# A nanobody against the allosteric domain of LeuA

The target is a bacterial protein containing the allosteric (dimerisation) domain of 2-isopropylmalate synthase, LeuA.

Target sequence: MRAGEDYPAADDLHLVDYKVRVVNTQAETAAKVRVVIDWHDASSGAYFGSVGVSENIIDASWLALVDAVEYKLLKETENK

Starting nanobody, numbered sequentially along the chain: QVQLQESGGGLVQAGDSLRLSCTTSGSTSDIKSMGWFRQAPGEEREFGASINSGGNTDYADSVKGRFTISRDNAKNTVYLQMNSLKAEDTAVYYCAASDFFDSTSEDAYDYWGQGTQVTVSS

Co-folded model of the target and the binder:
Amino acid sequence: MRAGEDYPAADDLHLVDYKVRVVNTQAETAAKVRVVIDWHDASSGAYFGSVGVSENIIDASWLALVDAVEYKLLKETENK
Amino acid sequence: QVQLQESGGGLVQAGDSLRLSCTTSGSTSDIKSMGWFRQAPGEEREFGASINSGGNTDYADSVKGRFTISRDNAKNTVYLQMNSLKAEDTAVYYCAASDFFDSTSEDAYDYWGQGTQVTVSS
């Protein structure tokens, strides 16, 4: 999903760093992938992170992006 | 390698205040965020508060307005000032750190302290 066109809040989110690690889960036998992304929000000047965990790196990356967008929208409502 | 040590927990009365401290040691130059998580008996660990090197702070709804996270870079210490404590704040409080910016998810944090008990009696 392209940033900004379908999710206007995402237009201001700029990727600062992107890292992927294989992680163990406690009771599970399948390896999982943890994607962590550092963001800069140009509209507020804030820096924050997001995380996605999945057996699939594409899904984990999507989850991290969704996490970031949801966090930004939440913080905008809190700033009043 | 990063080590975290919580302190400041204890038994207090409802309505009281308490300040937790978390001191970092070791290879701390890459740490970009720290946070506090808490786990009440029989419950899953939940997000409390976080702060990052860029100054962003975040709080769980259940503590917003009552808790304040702050950082003293000279002492490599993060504080959690807990005011207007309630019985439901009773939990083990864990300090966590990451070389990424802060998140409300515990999955973002690689370094954890041993925890400090906070007990609030009515």

All structures here are predicted, and every statement about binding is computed from their interfaces rather than measured.

## The CDR3 and CDR2 loops

The first variant changes the binder's threonine 104 to arginine, in CDR3, and predicted affinity rises sharply. The starting nanobody cannot be placed on the target with confidence, whereas Arg104 lies against Leu74 of a target helix and forms a salt bridge with its Glu78. Arginine's long stem and charged tip probably suit this pairing of a hydrocarbon with an acid, despite the like charge of the target's Lys75 nearby. This variant becomes the working design.

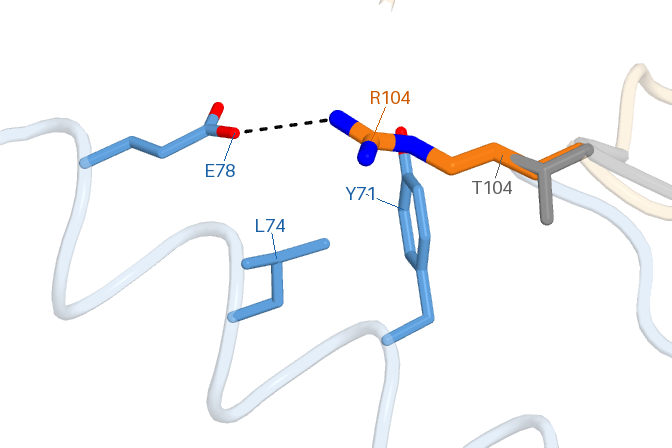
Threonine 104 to arginine, with the old side chain in gray, the new one in orange and the target's Tyr71, Leu74 and Glu78 in blue. Each close-up shows one of several predicted models, with close polar atoms joined by dashes; the text follows the consensus of the predictions, so the two can differ.

In CDR2, changing glycine 54 to lysine is expected to enhance affinity. Glycine makes no consistent contact, while lysine rests against Tyr47 on a target strand. No salt bridge appears, so the gain may come from methylene groups covering the aromatic ring. Lys54 is carried forward.

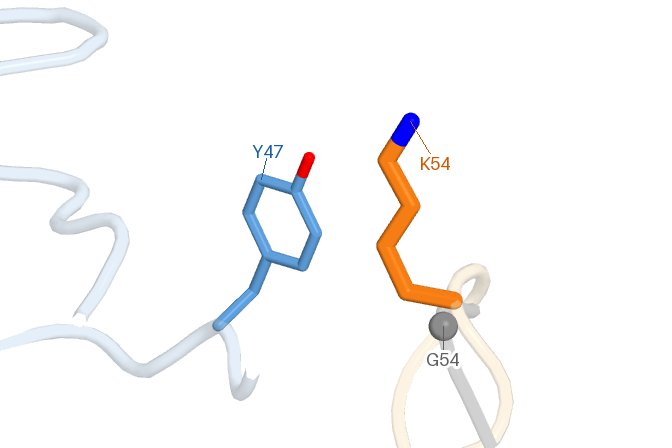
Glycine 54 to lysine, beside the target's Tyr47.

Three CDR3 substitutions come together, aspartate 102 to isoleucine, alanine 108 to valine and aspartate 110 to tryptophan, and computed binding goes down steeply. Ile102 keeps a backbone hydrogen bond to the target's Gly49 and adds contact with Phe48, while Val108 meets the target's Val51 as alanine does. Trp110 lies against the target's Arg21 and Arg34 but cannot replace aspartate's salt bridges to them, and the binder's Asp107 loses touch with the target's Val53. The missing salt bridges are the likeliest cause, although no substitution is isolated here.

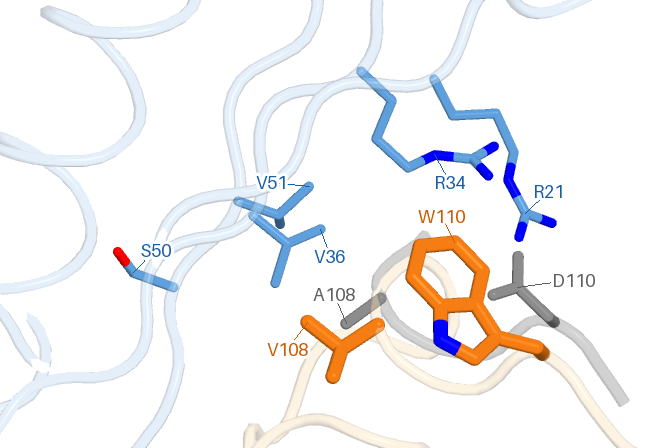
Aspartate 110 to tryptophan and alanine 108 to valine, with the target's Arg21, Arg34, Val36 and Val51.

Another CDR3 variant combines aspartate 99 to asparagine, aspartate 107 to isoleucine and alanine 108 to leucine, and is expected to be a stronger binder. Position 99 gives up its salt bridge to the target's Arg21. Position 107 keeps its backbone hydrogen bond to the target's Arg34 and now leans on that residue instead of Val51 and Val53. Where Ala108 reaches only the target's Val51, leucine spreads over Val36, Gly49, Ser50 and Val51. Fuller coverage of this largely nonpolar patch may outweigh the lost ion pair, but the credit cannot be divided. All three substitutions enter the working design.

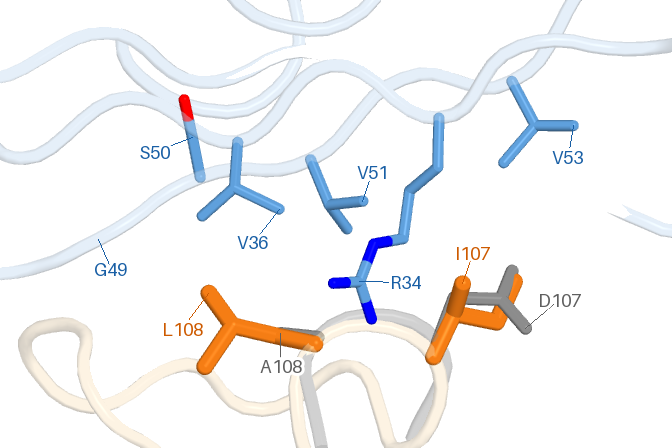
Alanine 108 to leucine and aspartate 107 to isoleucine, with the target's Arg34, Val36, Gly49, Ser50, Val51 and Val53.

## Along the target strand from Ala46 to Val51

Changing asparagine 56 to phenylalanine in CDR2 leaves predicted affinity about where it is. Asparagine touches the target's Ala46 and hydrogen-bonds to the backbone of Tyr47. Phenylalanine forfeits that bond but covers the target from Gly45 to Tyr47, and the binder's Phe100 gains contact with the target's Asp17. Added surface seems to offset the lost polar interaction. Like other substitutions that make no clear difference, this one is not kept.

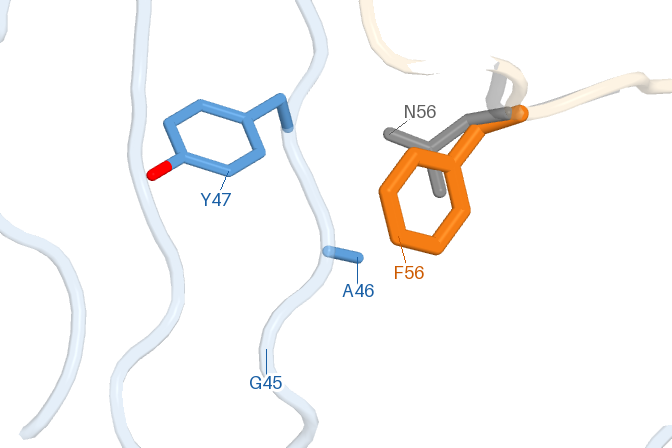
Asparagine 56 to phenylalanine, with the target's Gly45, Ala46 and Tyr47.

The calculation is indifferent to changing phenylalanine 101 to tyrosine in CDR3. Either ring sits against the target's Asp38, Tyr47 and Phe48, and the backbone hydrogen bond to Asp38 persists. The added hydroxyl finds no new partner, which may be why it brings nothing. The binder's Arg104 loses a contact that it makes with the target's Tyr71 in the working design, at no evident cost.

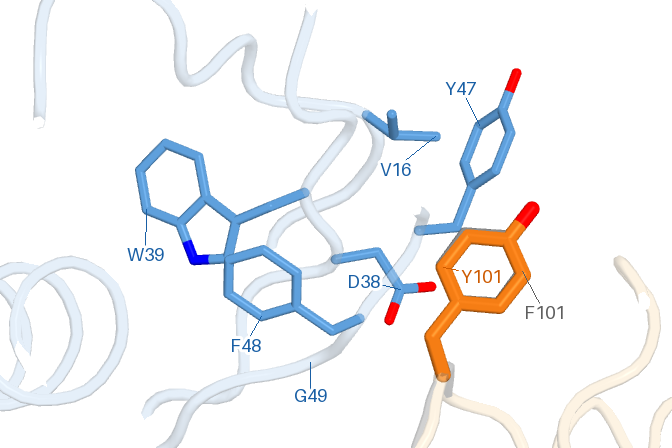
Phenylalanine 101 to tyrosine, among target residues including Asp38, Tyr47 and Phe48.

With serine 105 changed to asparagine, also in CDR3, computed binding holds steady. Serine only grazes the target's Val51, and asparagine meets it more fully, while the binder's Arg104 again parts from the target's Tyr71. A polar amide probably gains little from lying against a valine.

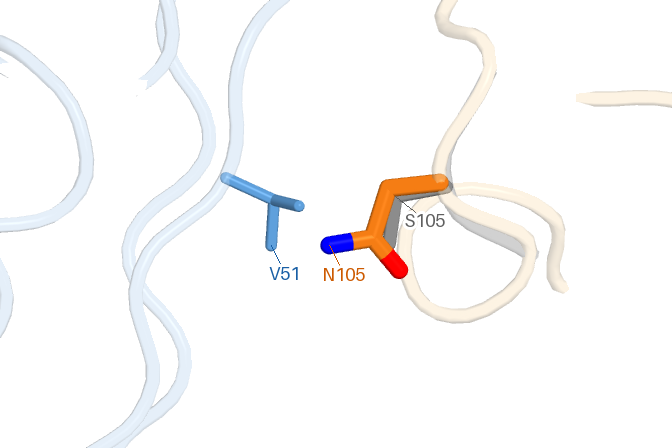
Serine 105 to asparagine, next to the target's Val51.

## The target's helix and the face of its sheet

The substitution of aspartate 58 to asparagine, in CDR2, is strongly disfavored by the calculation. Aspartate touches and hydrogen-bonds to Tyr71 on the target helix and forms a salt bridge with Lys75. Asparagine preserves the Tyr71 interactions but loses the bridge. Elsewhere, the binder's Arg104 and Leu108 lose contact with the target's Tyr71 and Val51, respectively. Since the two side chains are nearly identical in shape, the pairing with Lys75 appears to be worth much more than relief from the like charge of the target's nearby Glu78.

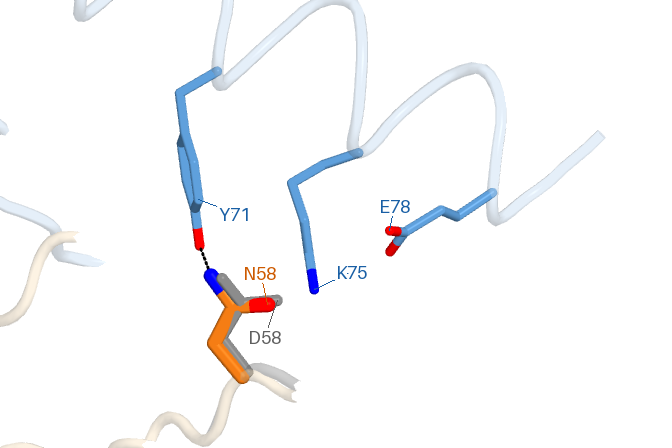
Aspartate 58 to asparagine, with the target's Tyr71, Lys75 and Glu78.

A variant carrying asparagine 52 to leucine in CDR2, with phenylalanine 100 to arginine and aspartate 110 to tryptophan in CDR3, is expected to be a much weaker binder. In the working design, Asn52 hydrogen-bonds to the backbone of the target's Tyr47, Phe100 lies across the target's Lys19, Val36 and Asp38, and Asp110 pairs with the target's Arg21 and Arg34. The variant has no reliably modelled binding mode, so its contacts are unknown. Each substitution removes chemistry that the interface uses, and any of them could contribute.

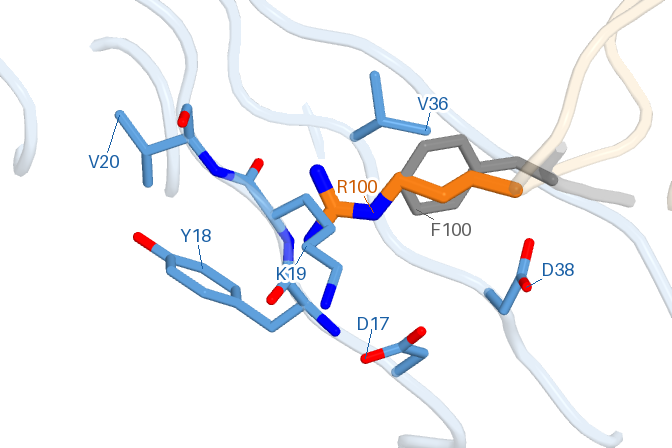
Phenylalanine 100 to arginine, laid onto the working design's pose near the target's Asp17, Lys19, Val36 and Asp38.

Changing leucine 108 to isoleucine has no appreciable effect on predicted affinity. Isoleucine keeps contact with the target's Val36 and Gly49 but no longer reaches Ser50 or Val51. This patch of sheet seems to accept either branching pattern in an aliphatic side chain of this size.

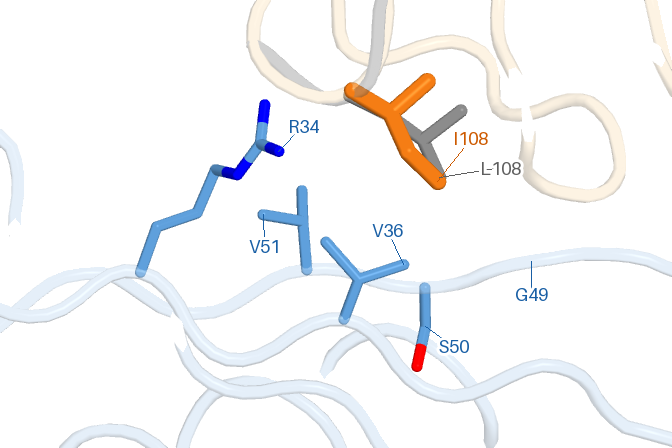
Leucine 108 to isoleucine, with the target's Arg34, Val36, Gly49, Ser50 and Val51.

## The target's strand backbone and arginine pair

When aspartate 102 is changed to asparagine in CDR3, computed binding stays level. Both residues hydrogen-bond to the target's Gly49, backbone to backbone. That bond does not involve the side chain, which plausibly explains why the charge is dispensable.

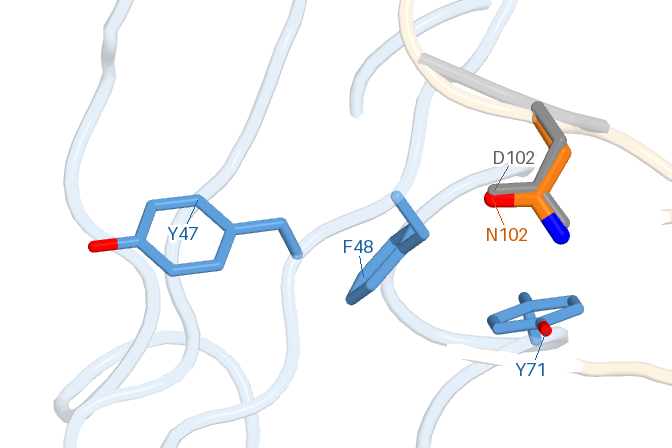
Aspartate 102 to asparagine, with the target's Tyr47, Phe48 and Tyr71.

At the same position, aspartate 102 to proline is expected to reduce affinity. The backbone bond to the target's Gly49 survives, and the binder's Phe101 gains one to the same residue, while Leu108 loses contact with the target's Val51. These shifts do not clearly explain the decline. Proline's ring may restrict the loop to a less suitable shape.

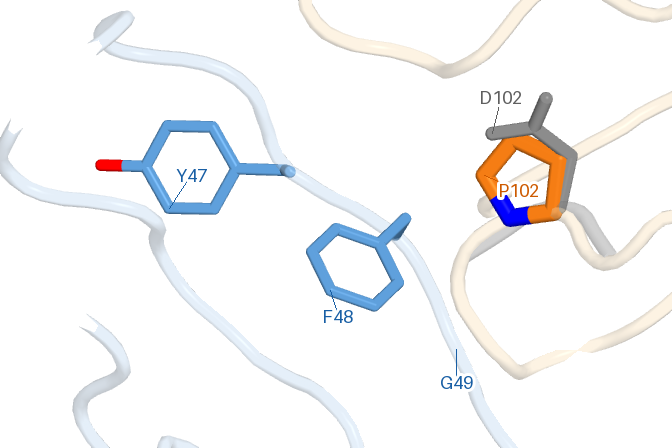
Aspartate 102 to proline, with the target's Tyr47, Phe48 and Gly49.

In CDR2, asparagine 56 to aspartate is neither favored nor disfavored by the calculation. Aspartate retains the contact with the target's Ala46 and the hydrogen bond to the backbone of Tyr47, though the binder's Leu108 slips off the target's Val51. With an amide, an acid and an aromatic ring all faring alike, position 56 looks permissive.

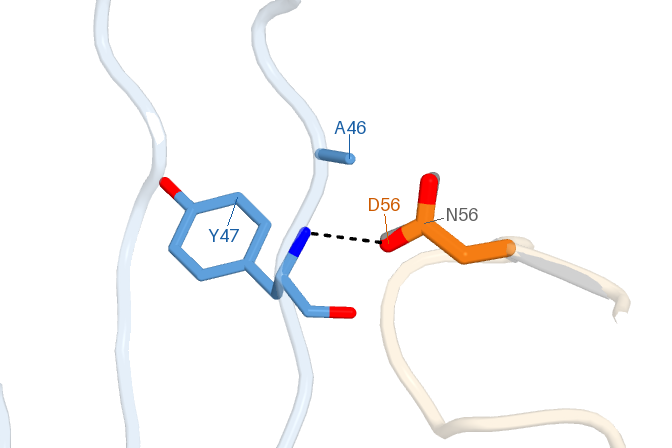
Asparagine 56 to aspartate, beside the target's Ala46 and Tyr47.

Changing aspartate 110 to lysine in CDR3 makes predicted affinity fall sharply. Aspartate forms salt bridges with the target's Arg21 and Arg34, and with lysine in its place the complex can no longer be modelled with confidence. A positive side chain would presumably be repelled by the arginines. This substitution isolates position 110 and, together with both tryptophan-containing variants, suggests that the site needs a carboxylate.

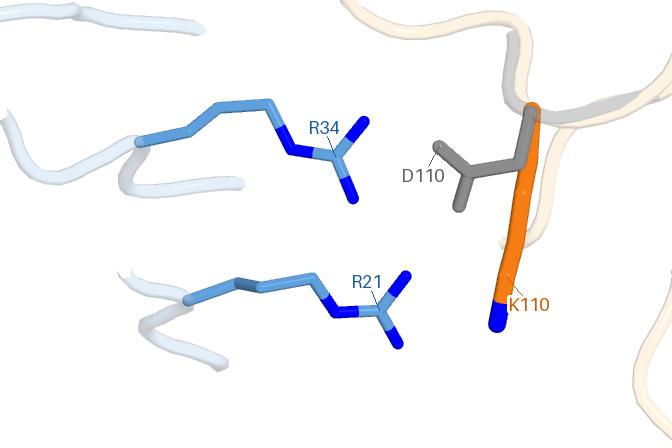
Aspartate 110 to lysine, laid onto the working design's pose beside the target's Arg21 and Arg34.

The variant with aspartate 102 changed to glycine is expected to bind about as well as the working design. Even without a side chain, position 102 keeps its backbone bond to the target's Gly49. The binder's Ile107 picks up the target's Val53, while Arg104 loses contact with the target's Tyr71 and Leu74 but keeps its salt bridge. This supports a mainly backbone role for position 102 and hints that the nonpolar contacts of Arg104 are not essential.

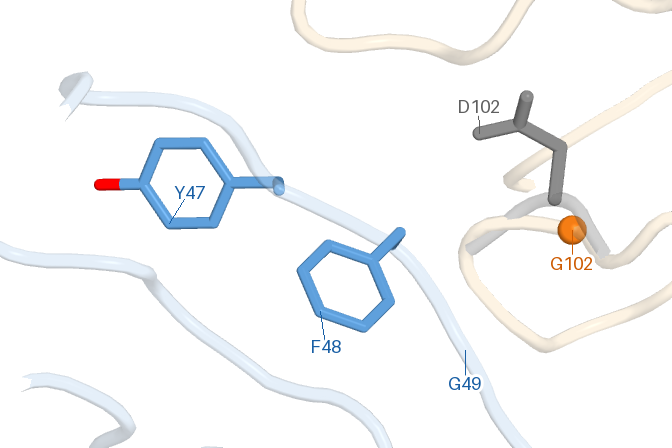
Aspartate 102 to glycine, with the target's Tyr47, Phe48 and Gly49.

Predicted affinity is essentially unchanged by serine 105 to aspartate. Like asparagine, aspartate turns a glancing contact with the target's Val51 into a fuller one, but it finds no partner for its charge. Small polar residues appear interchangeable at this point in CDR3.

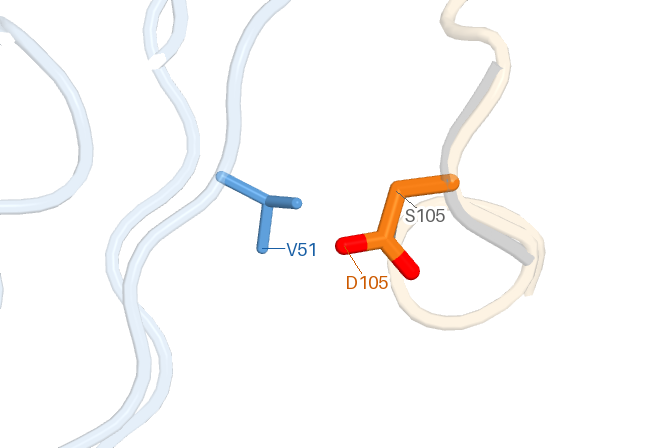
Serine 105 to aspartate, next to the target's Val51.

## Around the target's Tyr47 and Tyr71

With lysine 54 changed to aspartate in CDR2, computed binding goes down markedly. Lysine rests on the target's Tyr47, which the shorter aspartate scarcely reaches. The binder's Asn56 also loses its hydrogen bond to that tyrosine's backbone, and Leu108 leaves the target's Gly49 and Val51, although Ile107 gains the target's Val53. Both glycine and aspartate fare worse than lysine, so reach toward the ring probably matters, though an effect of charge cannot be excluded.

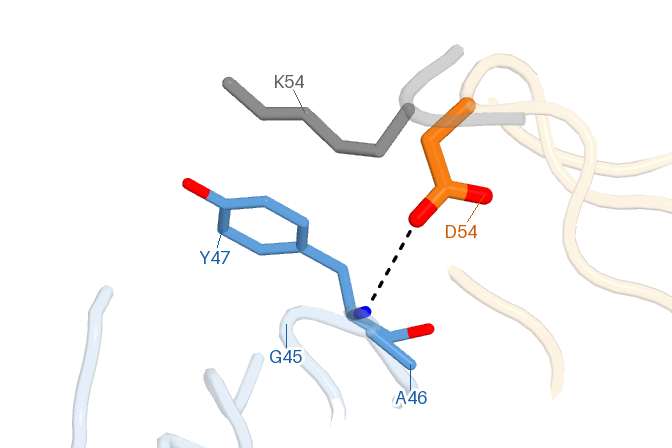
Lysine 54 to aspartate, with the target's Gly45, Ala46 and Tyr47.

Combining aspartate 58 to glutamate, phenylalanine 100 to tyrosine and aspartate 102 to asparagine gives a variant expected to be a weaker binder. All three positions keep their contacts, including the salt bridge from position 58 to the target's Lys75. The binder's Arg104 and Leu108 lose the target's Tyr71 and Val51, respectively, but each loss also occurs in neutral variants, so the contacts offer no clear explanation. Because Asn102 is tolerated alone, suspicion falls on the longer acid, the added hydroxyl or the combination.

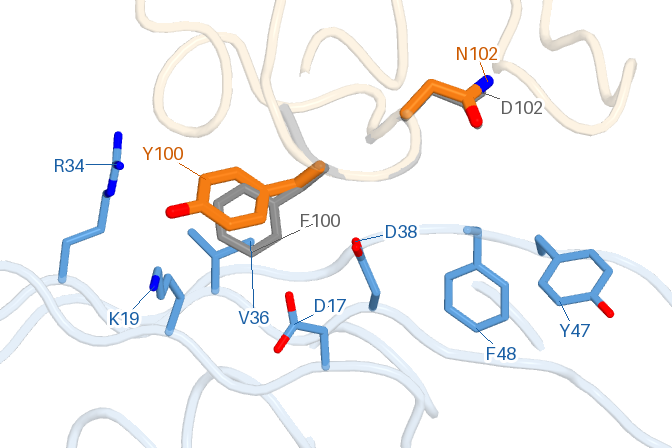
Phenylalanine 100 to tyrosine and aspartate 102 to asparagine, with target residues including Lys19, Val36, Asp38, Tyr47 and Phe48.

Changing aspartate 58 to arginine is disfavored by the calculation. Arginine still touches the target's Tyr71, but trades the hydrogen bond to it and the salt bridge to Lys75 for a bond to the backbone of Gly49. The binder's Arg104 draws away from the target's Tyr71, Leu74 and Lys75, and Ile107 gains the target's Val53. The penalty is smaller than with asparagine, so charge alone cannot account for this position. The new backbone bond may partly compensate for the lost bridge.

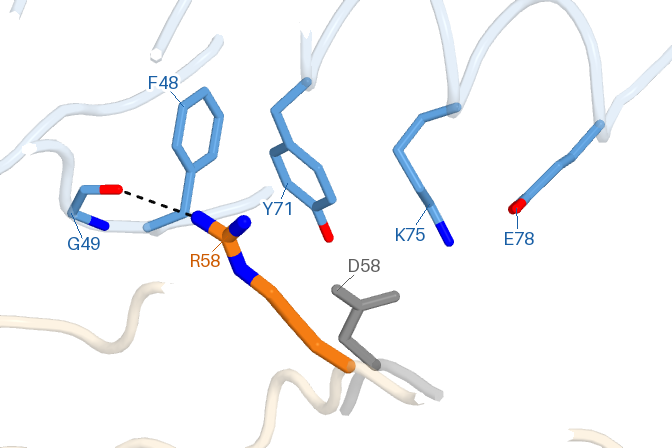
Aspartate 58 to arginine, with the target's Phe48, Gly49, Tyr71, Lys75 and Glu78.

## The whole interface

The best design overall carries glycine 54 to lysine, aspartate 99 to asparagine, threonine 104 to arginine, aspartate 107 to isoleucine and alanine 108 to leucine. It is expected to be a much stronger binder than the starting nanobody, and its interface is modelled with confidence.

Final sequence: QVQLQESGGGLVQAGDSLRLSCTTSGSTSDIKSMGWFRQAPGEEREFGASINSKGNTDYADSVKGRFTISRDNAKNTVYLQMNSLKAEDTAVYYCAASNFFDSRSEILYDYWGQGTQVTVSS

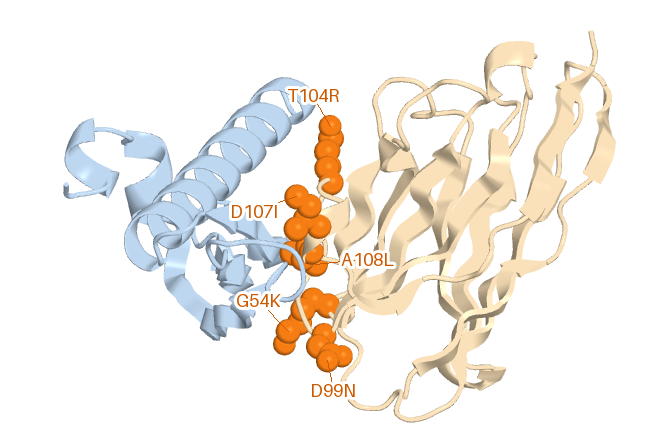
The final complex, with the target in pale blue, the binder in pale orange and the side chains that differ from the start as orange spheres.

The predictions favor a binder that matches the charges on both the target's helix and its sheet. That means arginine at 104 for the target's Glu78, aspartate at 58 for its Lys75 and Tyr71, and aspartate at 110 for its Arg21 and Arg34. The binder's Lys32 in CDR1 and Lys64 in the framework add modelled salt bridges to the target's Asp38 and Glu78, respectively, though neither is tested by substitution.

Across the sheet, the calculation favors the long side chain of lysine at 54 against the target's Tyr47. It accepts phenylalanine or tyrosine at 101 and leucine or isoleucine at 108, although the gain with Leu108 is seen only alongside Asn99 and Ile107. The binder's Asn52 and Phe100 are best retained, with the caveat that they are changed only in combinations. Positions 56 and 105 tolerate the substitutions tried, and position 102, which binds through its backbone, accepts asparagine or glycine.

The predictions argue against removing or reversing the negative charge at 58 or 110, placing a short acid at 54, or putting proline at 102. Extra contact alone, as at 56 and 105, does not reliably raise predicted affinity.